# Fitting a minibinder to a DUF3102 protein

How can one small protein satisfy two kinds of surface at once? This site on a DUF3102 domain-containing protein from Lachnospiraceae combines helices rich in polar and charged side chains with extended stretches that offer backbone hydrogen bonds and greasy patches. A 70-residue minibinder has to trade the water around those groups for well-placed partners. All structures and binding effects here are computed, not measured.

Target sequence: MDVLESSKKYYLDVNLEEAETSIRASLKDAARSVIAVGHYLKVIRDKELYREAGYENVWDYAADTFGFSKSTASRYMARNDKFSVGGNSPILAEEFREYSKAQLQEMLSLDAEQLENVTPDMTVKQIRELKKPKELPYFEIDGQMEIQDILKADQEGQKKDPETEEKLSAYGCRKEYIRMV

Starting binder: MKYRYKVEADVEVFYRDTGDSDYDRYVVTANSPEGAIEAIRKAVAEKYGVGNDPDVKEVEAPLEITRLPQ

Predicted structure:
């Protein structure tokens, strides 16, 4: 008889507060695990340990071994760079200990000033609102098109978005979706 | 008469292997809405490798297009 057998219903006999506490703890554990993954991917990259497994780069190694695309592996490494103790350890830095995996992902693109305004009780949407839009250079092409001309071209070149029509009718504004493979 | 247009984009990039997404915000001013849209499309494609990175499942980017006063 082991301890698990004698208490196998413990996870059903919980109240709301206990369930909430367990969810929050689990979300924080996920954040810590992500940091460790990033660290050990960086060790494999930096010591070229992938060569011992017969690979020429860390990306092919991670894809075959863990199912990580290059972009996924890079995002793990970037989170480790930003949120680990010392910038390359398997340990989440103390100042970030109360954040979930999802919150840390959204914080990755914030600068130091913006990070000062983040708190663990913020939603992903609230964190996203701290990011200032990236201002692209003024764009100019030959000839100027009216909004009506853009709507006709949009209809002919891609599927129309019902939200775009509603927006334009209210304020002369349009929503469009960029859809990419 | 020539107009200027402000286009704002809330860009979300979805990934296949983890189900995660990235979020970015763009704003551009242009002499046409189509030009502004194309500028955003190019910036997103360059940054996220859209069309080149097979892990990018899709990009959704609601755009708000506003005609600016002269």
């Amino acid at each position: 008889m082991d301890v698990l057998e004698s208490s196998k219903k413990y996870y059903l006999d919980v109240n709301l507060e206990e369930a909430e506490t367990s969810i929050r703890a689990s979300l924080k554990d996920a954040a810590r695990s992500v940091i460790a993954v990033g660290h050990y991917l960086k060790v494999i990259r930096d010591k070229e340990l992938y060569r011992e497994a017969g690979y020429e780069n860390v990306w092919d190694y991670a894809a075959d071994t863990f199912g990580f695309s290059k972009s996924t592996a890079s995002r793990y490494m970037a989170r480790n760079d930003k949120f680990s103790v010392g910038g390359n350890s398997p340990i989440l830095a103390e100042e970030f200990r109360e954040y979930s995996k999802a919150q840390l992902q959204e914080m990755l693109s914030l600068d130091a000033e913006q990070l000062e305004n983040v708190t663990p009780d913020m939603t992903v949407k609230q964190i996203r609102e701290l990011k200032k839009p990236k201002e692209l250079p003024y764009f100019e092409i030959d000839g100027q098109m009216e909004i009506q001309d853009i709507l006709k071209a949009d209809q002919e070149g891609q599927k129309k978005d019902p939200e775009t029509e509603e927006k334009l009718s209210a304020y002369g504004c349009r929503k469009e979706y960029i859809r990419m493979v | 008469m020539k107009y200027r247009y402000k286009v704002e984009a809330d860009v979300e990039v979805f990934y296949r292997d983890t189900g995660d997404s990235d979020y970015d915000r763009y704003v551009v001013t242009a002499n046409s809405p189509e030009g502004a849209i194309e500028a955003i499309r190019k910036a997103v494609a360059e940054k996220y490798g859209v069309g080149n990175d097979p892990d990018v499942k899709e990009v959704e980017a609601p755009l708000e297009i506003t005609r600016l006063p002269q």

Each round makes substitutions in the parent, the best binder so far.

## 1. What happens when a ring becomes a charge?

Tyr15→Arg changes a residue in the binder's first strand that rests against target Arg75. The variant is predicted to bind more weakly, so the parent stays. Arg15 hydrogen-bonds to target Ser71, and binder Asp22 gains a salt bridge to Arg75. But the two arginines now sit close together, and their repulsion probably outweighs those gains.

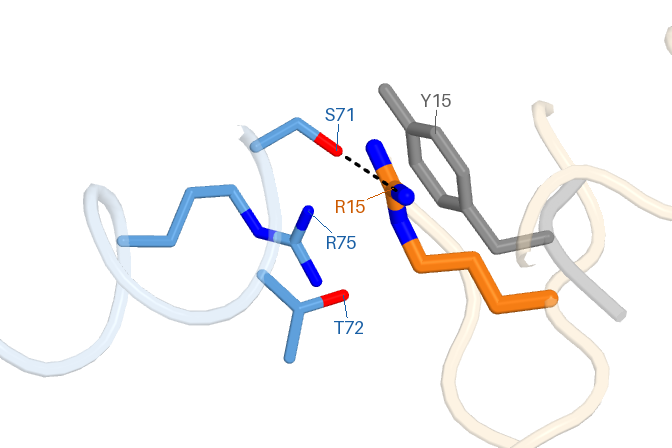
Binder Tyr15→Arg beside target Ser71, Thr72 and Arg75, with the old side chain gray, the new one orange and target residues blue. Dashes in these pictures mark polar contacts in a single prediction; the text goes by what most predictions agree on, which may be fewer bonds.

## 2. What does an extra carbon do in two places?

In Asp20→Glu/Gly35→Ala, the binder's second-strand aspartate only grazes target Arg79 and Lys101, while its helix glycine skims target Phe139 and Ile141. The pair is predicted to bind more tightly and becomes the parent.

Glu20 forms salt bridges with target Arg75, Arg79 and Lys101, and Ala35 nestles against target Phe139, Glu140 and Ile141. Longer reach and a filled gap could both help, although neither substitution is tested alone.

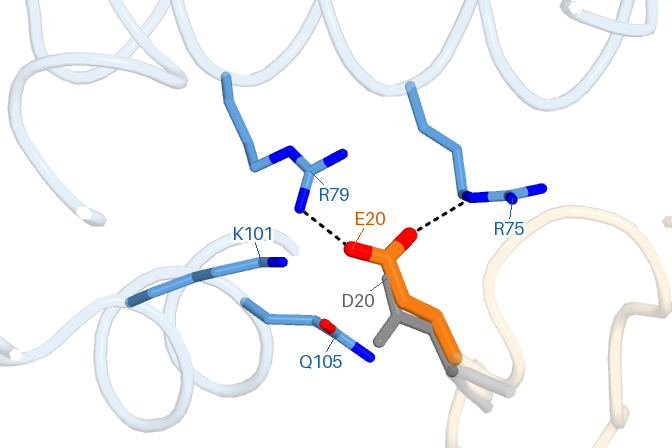
Binder Asp20→Glu with target Arg75, Arg79, Lys101 and Gln105.

## 3. Can one isomer stand in for another?

Leu63→Ile falls in the binder's third strand, where leucine pairs its backbone with target Glu176 and leans on Glu176 and Ile178. The result is a poorer predicted binder and is dropped. The pose shifts, leaving Ile63 with only a glancing contact to target Leu168. Branching closer to the backbone may fit this spot badly.

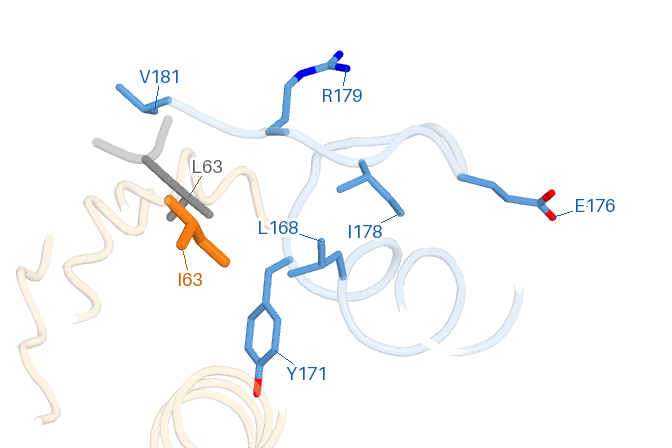
Binder Leu63→Ile with target residues including Leu168, Glu176 and Ile178.

## 4. How much does a hydroxyl matter?

Binder Tyr23, in the second strand, lies against target Arg128 and hydrogen-bonds through its backbone to target Lys131. With Tyr23→Phe, the design is expected to be a stronger binder, and it takes over as parent. Phenylalanine keeps the same contacts, so they do not explain the gain. Possibly the hydroxyl was giving up water without finding a partner.

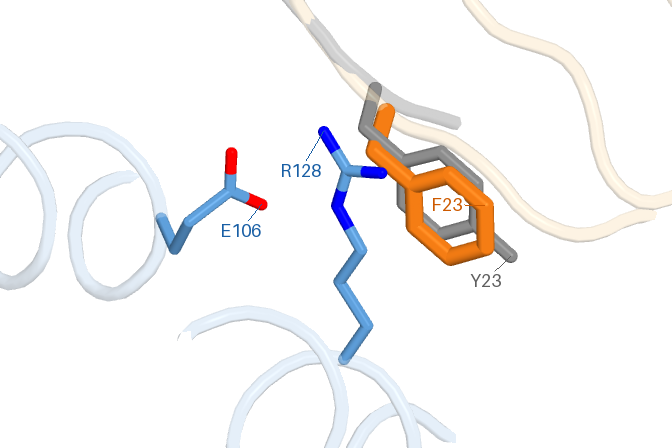
Binder Tyr23→Phe beside target Glu106 and Arg128.

## 5. Does the length of this acid count?

Asp24→Glu extends a second-strand binder residue that forms a salt bridge with target Lys131. Predicted binding is about the same, and the parent is kept. The bridge survives, suggesting that the flexible lysine accommodates either length. Binder Lys47 also ends up near the like-charged target Lys134.

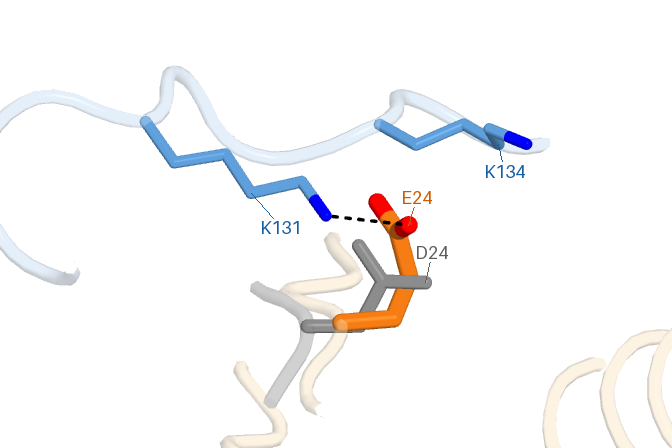
Binder Asp24→Glu with target Lys131 and Lys134.

## 6. What comes of adding bulk at two sites?

Asp22→Tyr/Gly51→Ile replaces a second-strand binder aspartate that hydrogen-bonds to target Gln105 and a loop glycine that brushes target Val181. This variant is expected to be a weaker binder and is set aside.

Tyr22 settles against target Arg75 and Gln105, while Ile51 finds no lasting partner. Binder Glu20 loses its bridge to Arg75, and binder Asp55 its hydrogen bonds to target Ser71 and Thr72. The ring may disturb this polar network, or the loop may need glycine's flexibility.

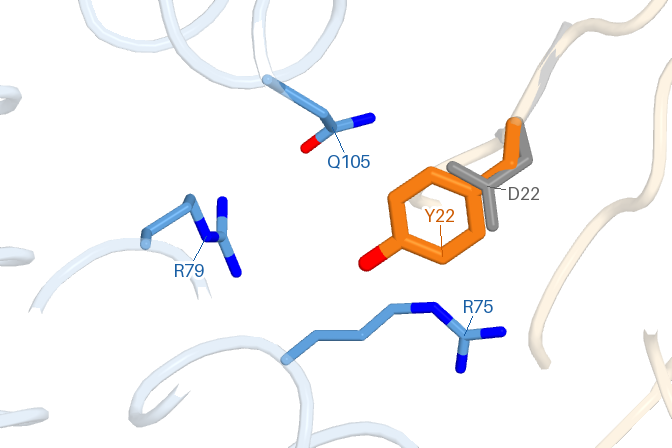
Binder Asp22→Tyr with target Arg75, Arg79 and Gln105.

## 7. How does an amide fare at position 63?

Leu63→Gln returns to the binder leucine that touches target Glu176 and Ile178. Binding is predicted to be weaker, so leucine stays. Glutamine retains the backbone pairing with Glu176 but loses the side-chain packing. The pose shifts, breaking binder salt bridges to target Arg128 and Lys131. Taken with round 3, this suggests that both leucine's shape and its greasiness matter.

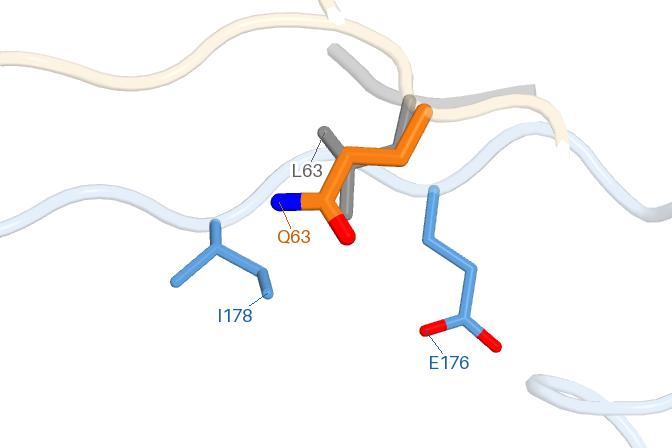
Binder Leu63→Gln beside target Glu176 and Ile178.

## 8. What does an acid do further along the strand?

Ile65→Asp alters a binder residue that pairs its backbone with target Arg174 and rests on Arg174 and Glu176. It makes a poorer predicted binder and goes no further. The pose moves, and Asp65 holds no consistent contact, even with the arginine. Isoleucine probably supplies packing and a preference for strand geometry that aspartate lacks.

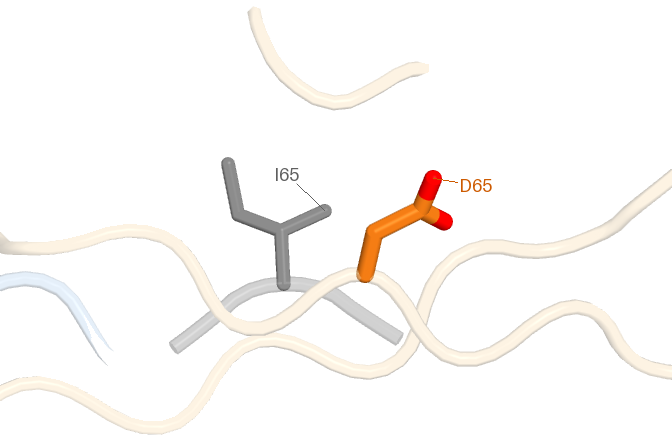
Binder Ile65→Asp, with the parent overlaid on the variant's pose and no target residues drawn.

## 9. What if a strand's proline is replaced?

Pro62→Leu changes a third-strand binder residue that sits against target Tyr177. The variant is a better predicted binder and becomes the parent. Leu62 itself only brushes target Glu176, but binder Ile40 and Ala61 now meet target Met180. The benefit may be indirect: replacing proline restores a backbone NH and could let the strand settle more comfortably.

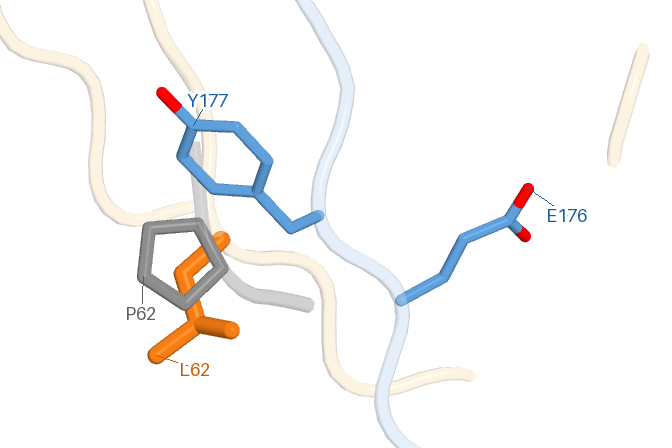
Binder Pro62→Leu with target Glu176 and Tyr177.

## 10. Can a short side chain do arginine's job?

Arg25→Ser trims a second-strand binder residue. The arginine hydrogen-bonds to the backbone of target Lys131, lies along Lys131 and Pro133, and pairs its own backbone with target Lys134. The shortened version is predicted to bind more weakly and is discarded. Serine keeps the Pro133 and Lys134 contacts but loses Lys131, and the pose shifts. Arginine's reach likely helps hold the strand in place.

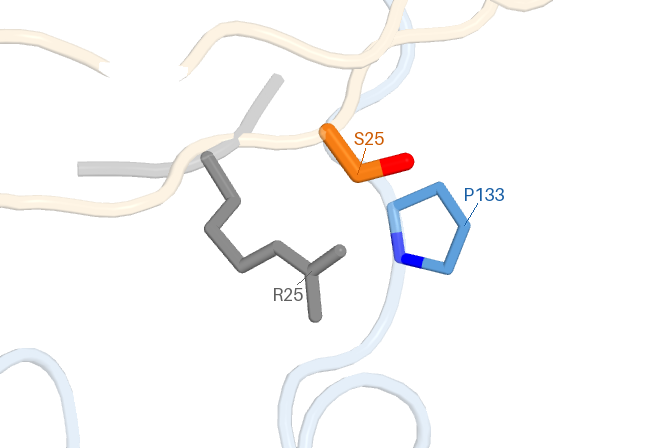
Binder Arg25→Ser near target Pro133, with the parent overlaid on the variant's pose.

## 11. Can a ring and an acid trade places?

Asp22→Tyr/Phe23→Asp rearranges the binder's second strand. In this parent, Asp22 lightly touches target Arg75 and Gln105, while Phe23 lies on target Arg128 and makes a backbone hydrogen bond to Lys131. The swap is expected to be a far weaker binder and is rejected.

No reliable pose emerges, so there are no new contacts to read. Losing the ring against Arg128 is a plausible cause, but Tyr22 also appeared in round 6's weaker predicted binder and may share the blame.

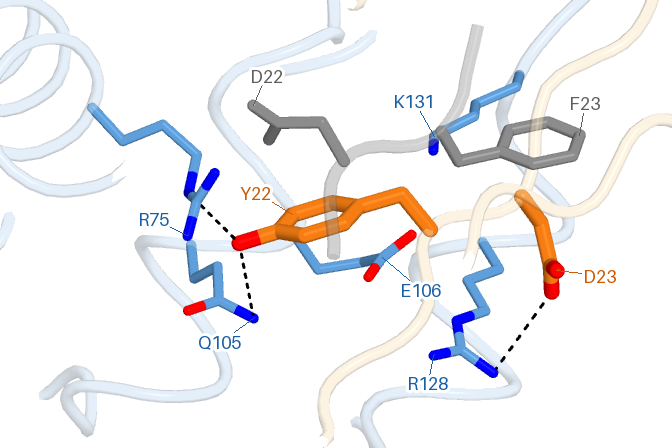
Binder Asp22→Tyr/Phe23→Asp with target Arg75, Gln105, Glu106, Arg128 and Lys131.

## 12. What does a loop arginine contribute?

Arg16→Asn replaces a binder loop residue with no persistent target contact. The variant is predicted to bind far more weakly, and the parent stands. Its placement on the target is uncertain, and the contacts offer no explanation. Arg16 might support the loop that presents binder Asp17 to target Ser69 and Thr72.

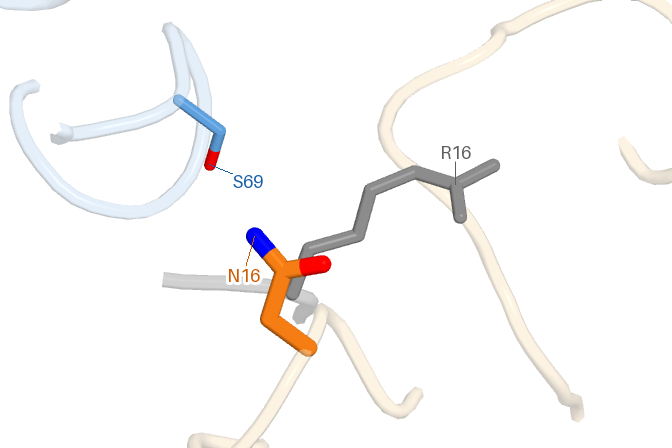
Binder Arg16→Asn near target Ser69.

## 13. How do methionine and threonine suit the second strand?

Glu20→Met/Ser21→Thr changes the binder glutamate bridging target Arg75, Arg79 and Lys101, plus a serine whose backbone hydrogen-bonds to target Gln105. Together they give a poorer predicted binder, which is not kept.

Met20 rests on target Thr72 and Arg75, and Thr21 adds a hydrogen bond to Gln105. The salt bridges at position 20 vanish, as does binder Asp55's bridge to Arg75. Lost charge pairing is the likeliest cause, though the substitutions cannot be separated.

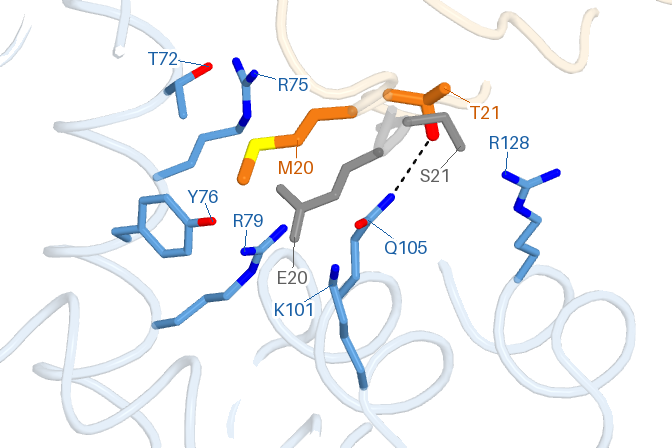
Binder Glu20→Met/Ser21→Thr with target residues including Thr72, Arg75, Arg79, Lys101 and Gln105.

## 14. What follows from turning an acid into a hydroxyl?

Asp55→Ser edits a binder loop residue that hydrogen-bonds to target Ser69, Ser71 and Thr72 and forms a salt bridge with Arg75. Predicted binding hardly changes, and the parent remains. Serine keeps only the Ser71 bond, while binder Thr18 picks up contact with Thr72. Perhaps the aspartate's bonds do little more than repay the cost of shedding water.

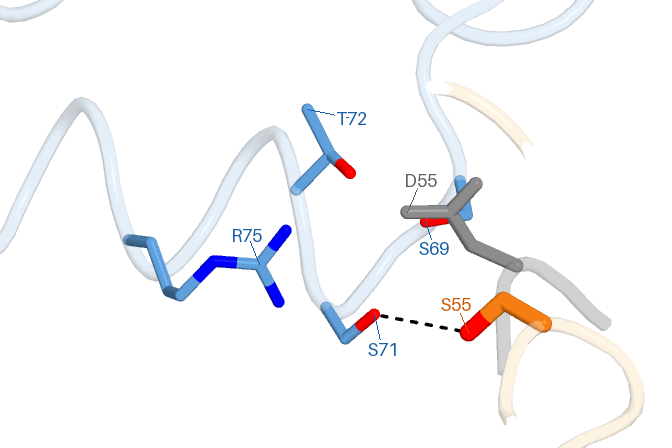
Binder Asp55→Ser with target Ser69, Ser71, Thr72 and Arg75.

## 15. What does a charge do near the N-terminus?

Tyr3→Asp replaces a binder loop residue that has no regular target partner in this parent. The two designs are predicted to bind about equally well, so the parent is retained. Asp3 skims target Tyr138, and binder Lys2 gains a salt bridge to target Glu140. This end appears peripheral to the interface.

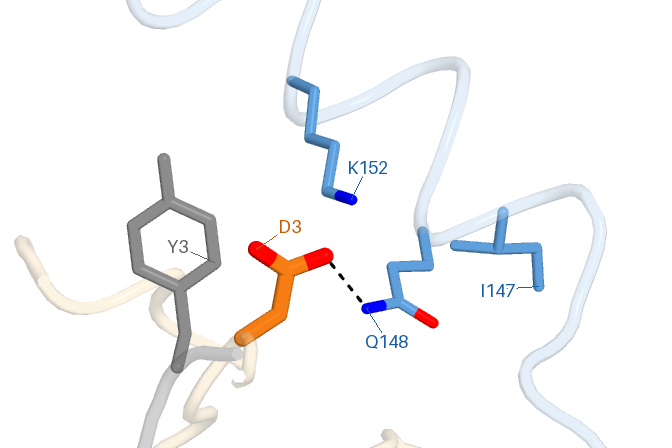
Binder Tyr3→Asp with target Ile147, Gln148 and Lys152.

## What this target wants

The best design comes from round 9 and carries Asp20→Glu/Tyr23→Phe/Gly35→Ala/Pro62→Leu. It is predicted to bind far more tightly than the starting binder, with a confidently modelled interface.

Final binder: MKYRYKVEADVEVFYRDTGESDFDRYVVTANSPEAAIEAIRKAVAEKYGVGNDPDVKEVEALLEITRLPQ

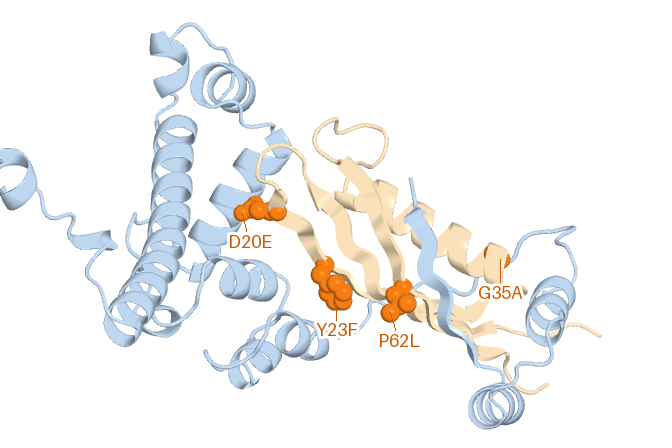
The final complex, with the target pale blue, the binder pale orange and side chains that differ from the start as orange spheres.

The predictions favor backbone pairing along two stretches of the target: binder residues 25–31 with target Lys134 to Phe139, and binder residues 59–67 with target Gly172 to Met180. In the latter binder strand, they favor leucine over proline at 62, leucine at 63 and isoleucine at 65. In the binder's helix, Ala35 suits the patch around target Phe139, though its benefit is only seen alongside Glu20.

The target's basic residues call for different partners. The favored binder offers Glu20 to the Arg75, Arg79 and Lys101 cluster, Tyr15's ring to Arg75, Phe23's ring to Arg128 and Arg25's long side chain to the Lys131 loop. It also keeps Arg16, for reasons that remain unclear. Binder positions 3, 24 and 55 tolerate the substitutions tried.

The predictions argue against a positive charge at binder position 15, isoleucine or glutamine at 63, aspartate at 65, serine at 25 and asparagine at 16. Tyrosine at 22, aspartate at 23 and methionine at 20 also look risky, although each is tested only alongside another substitution.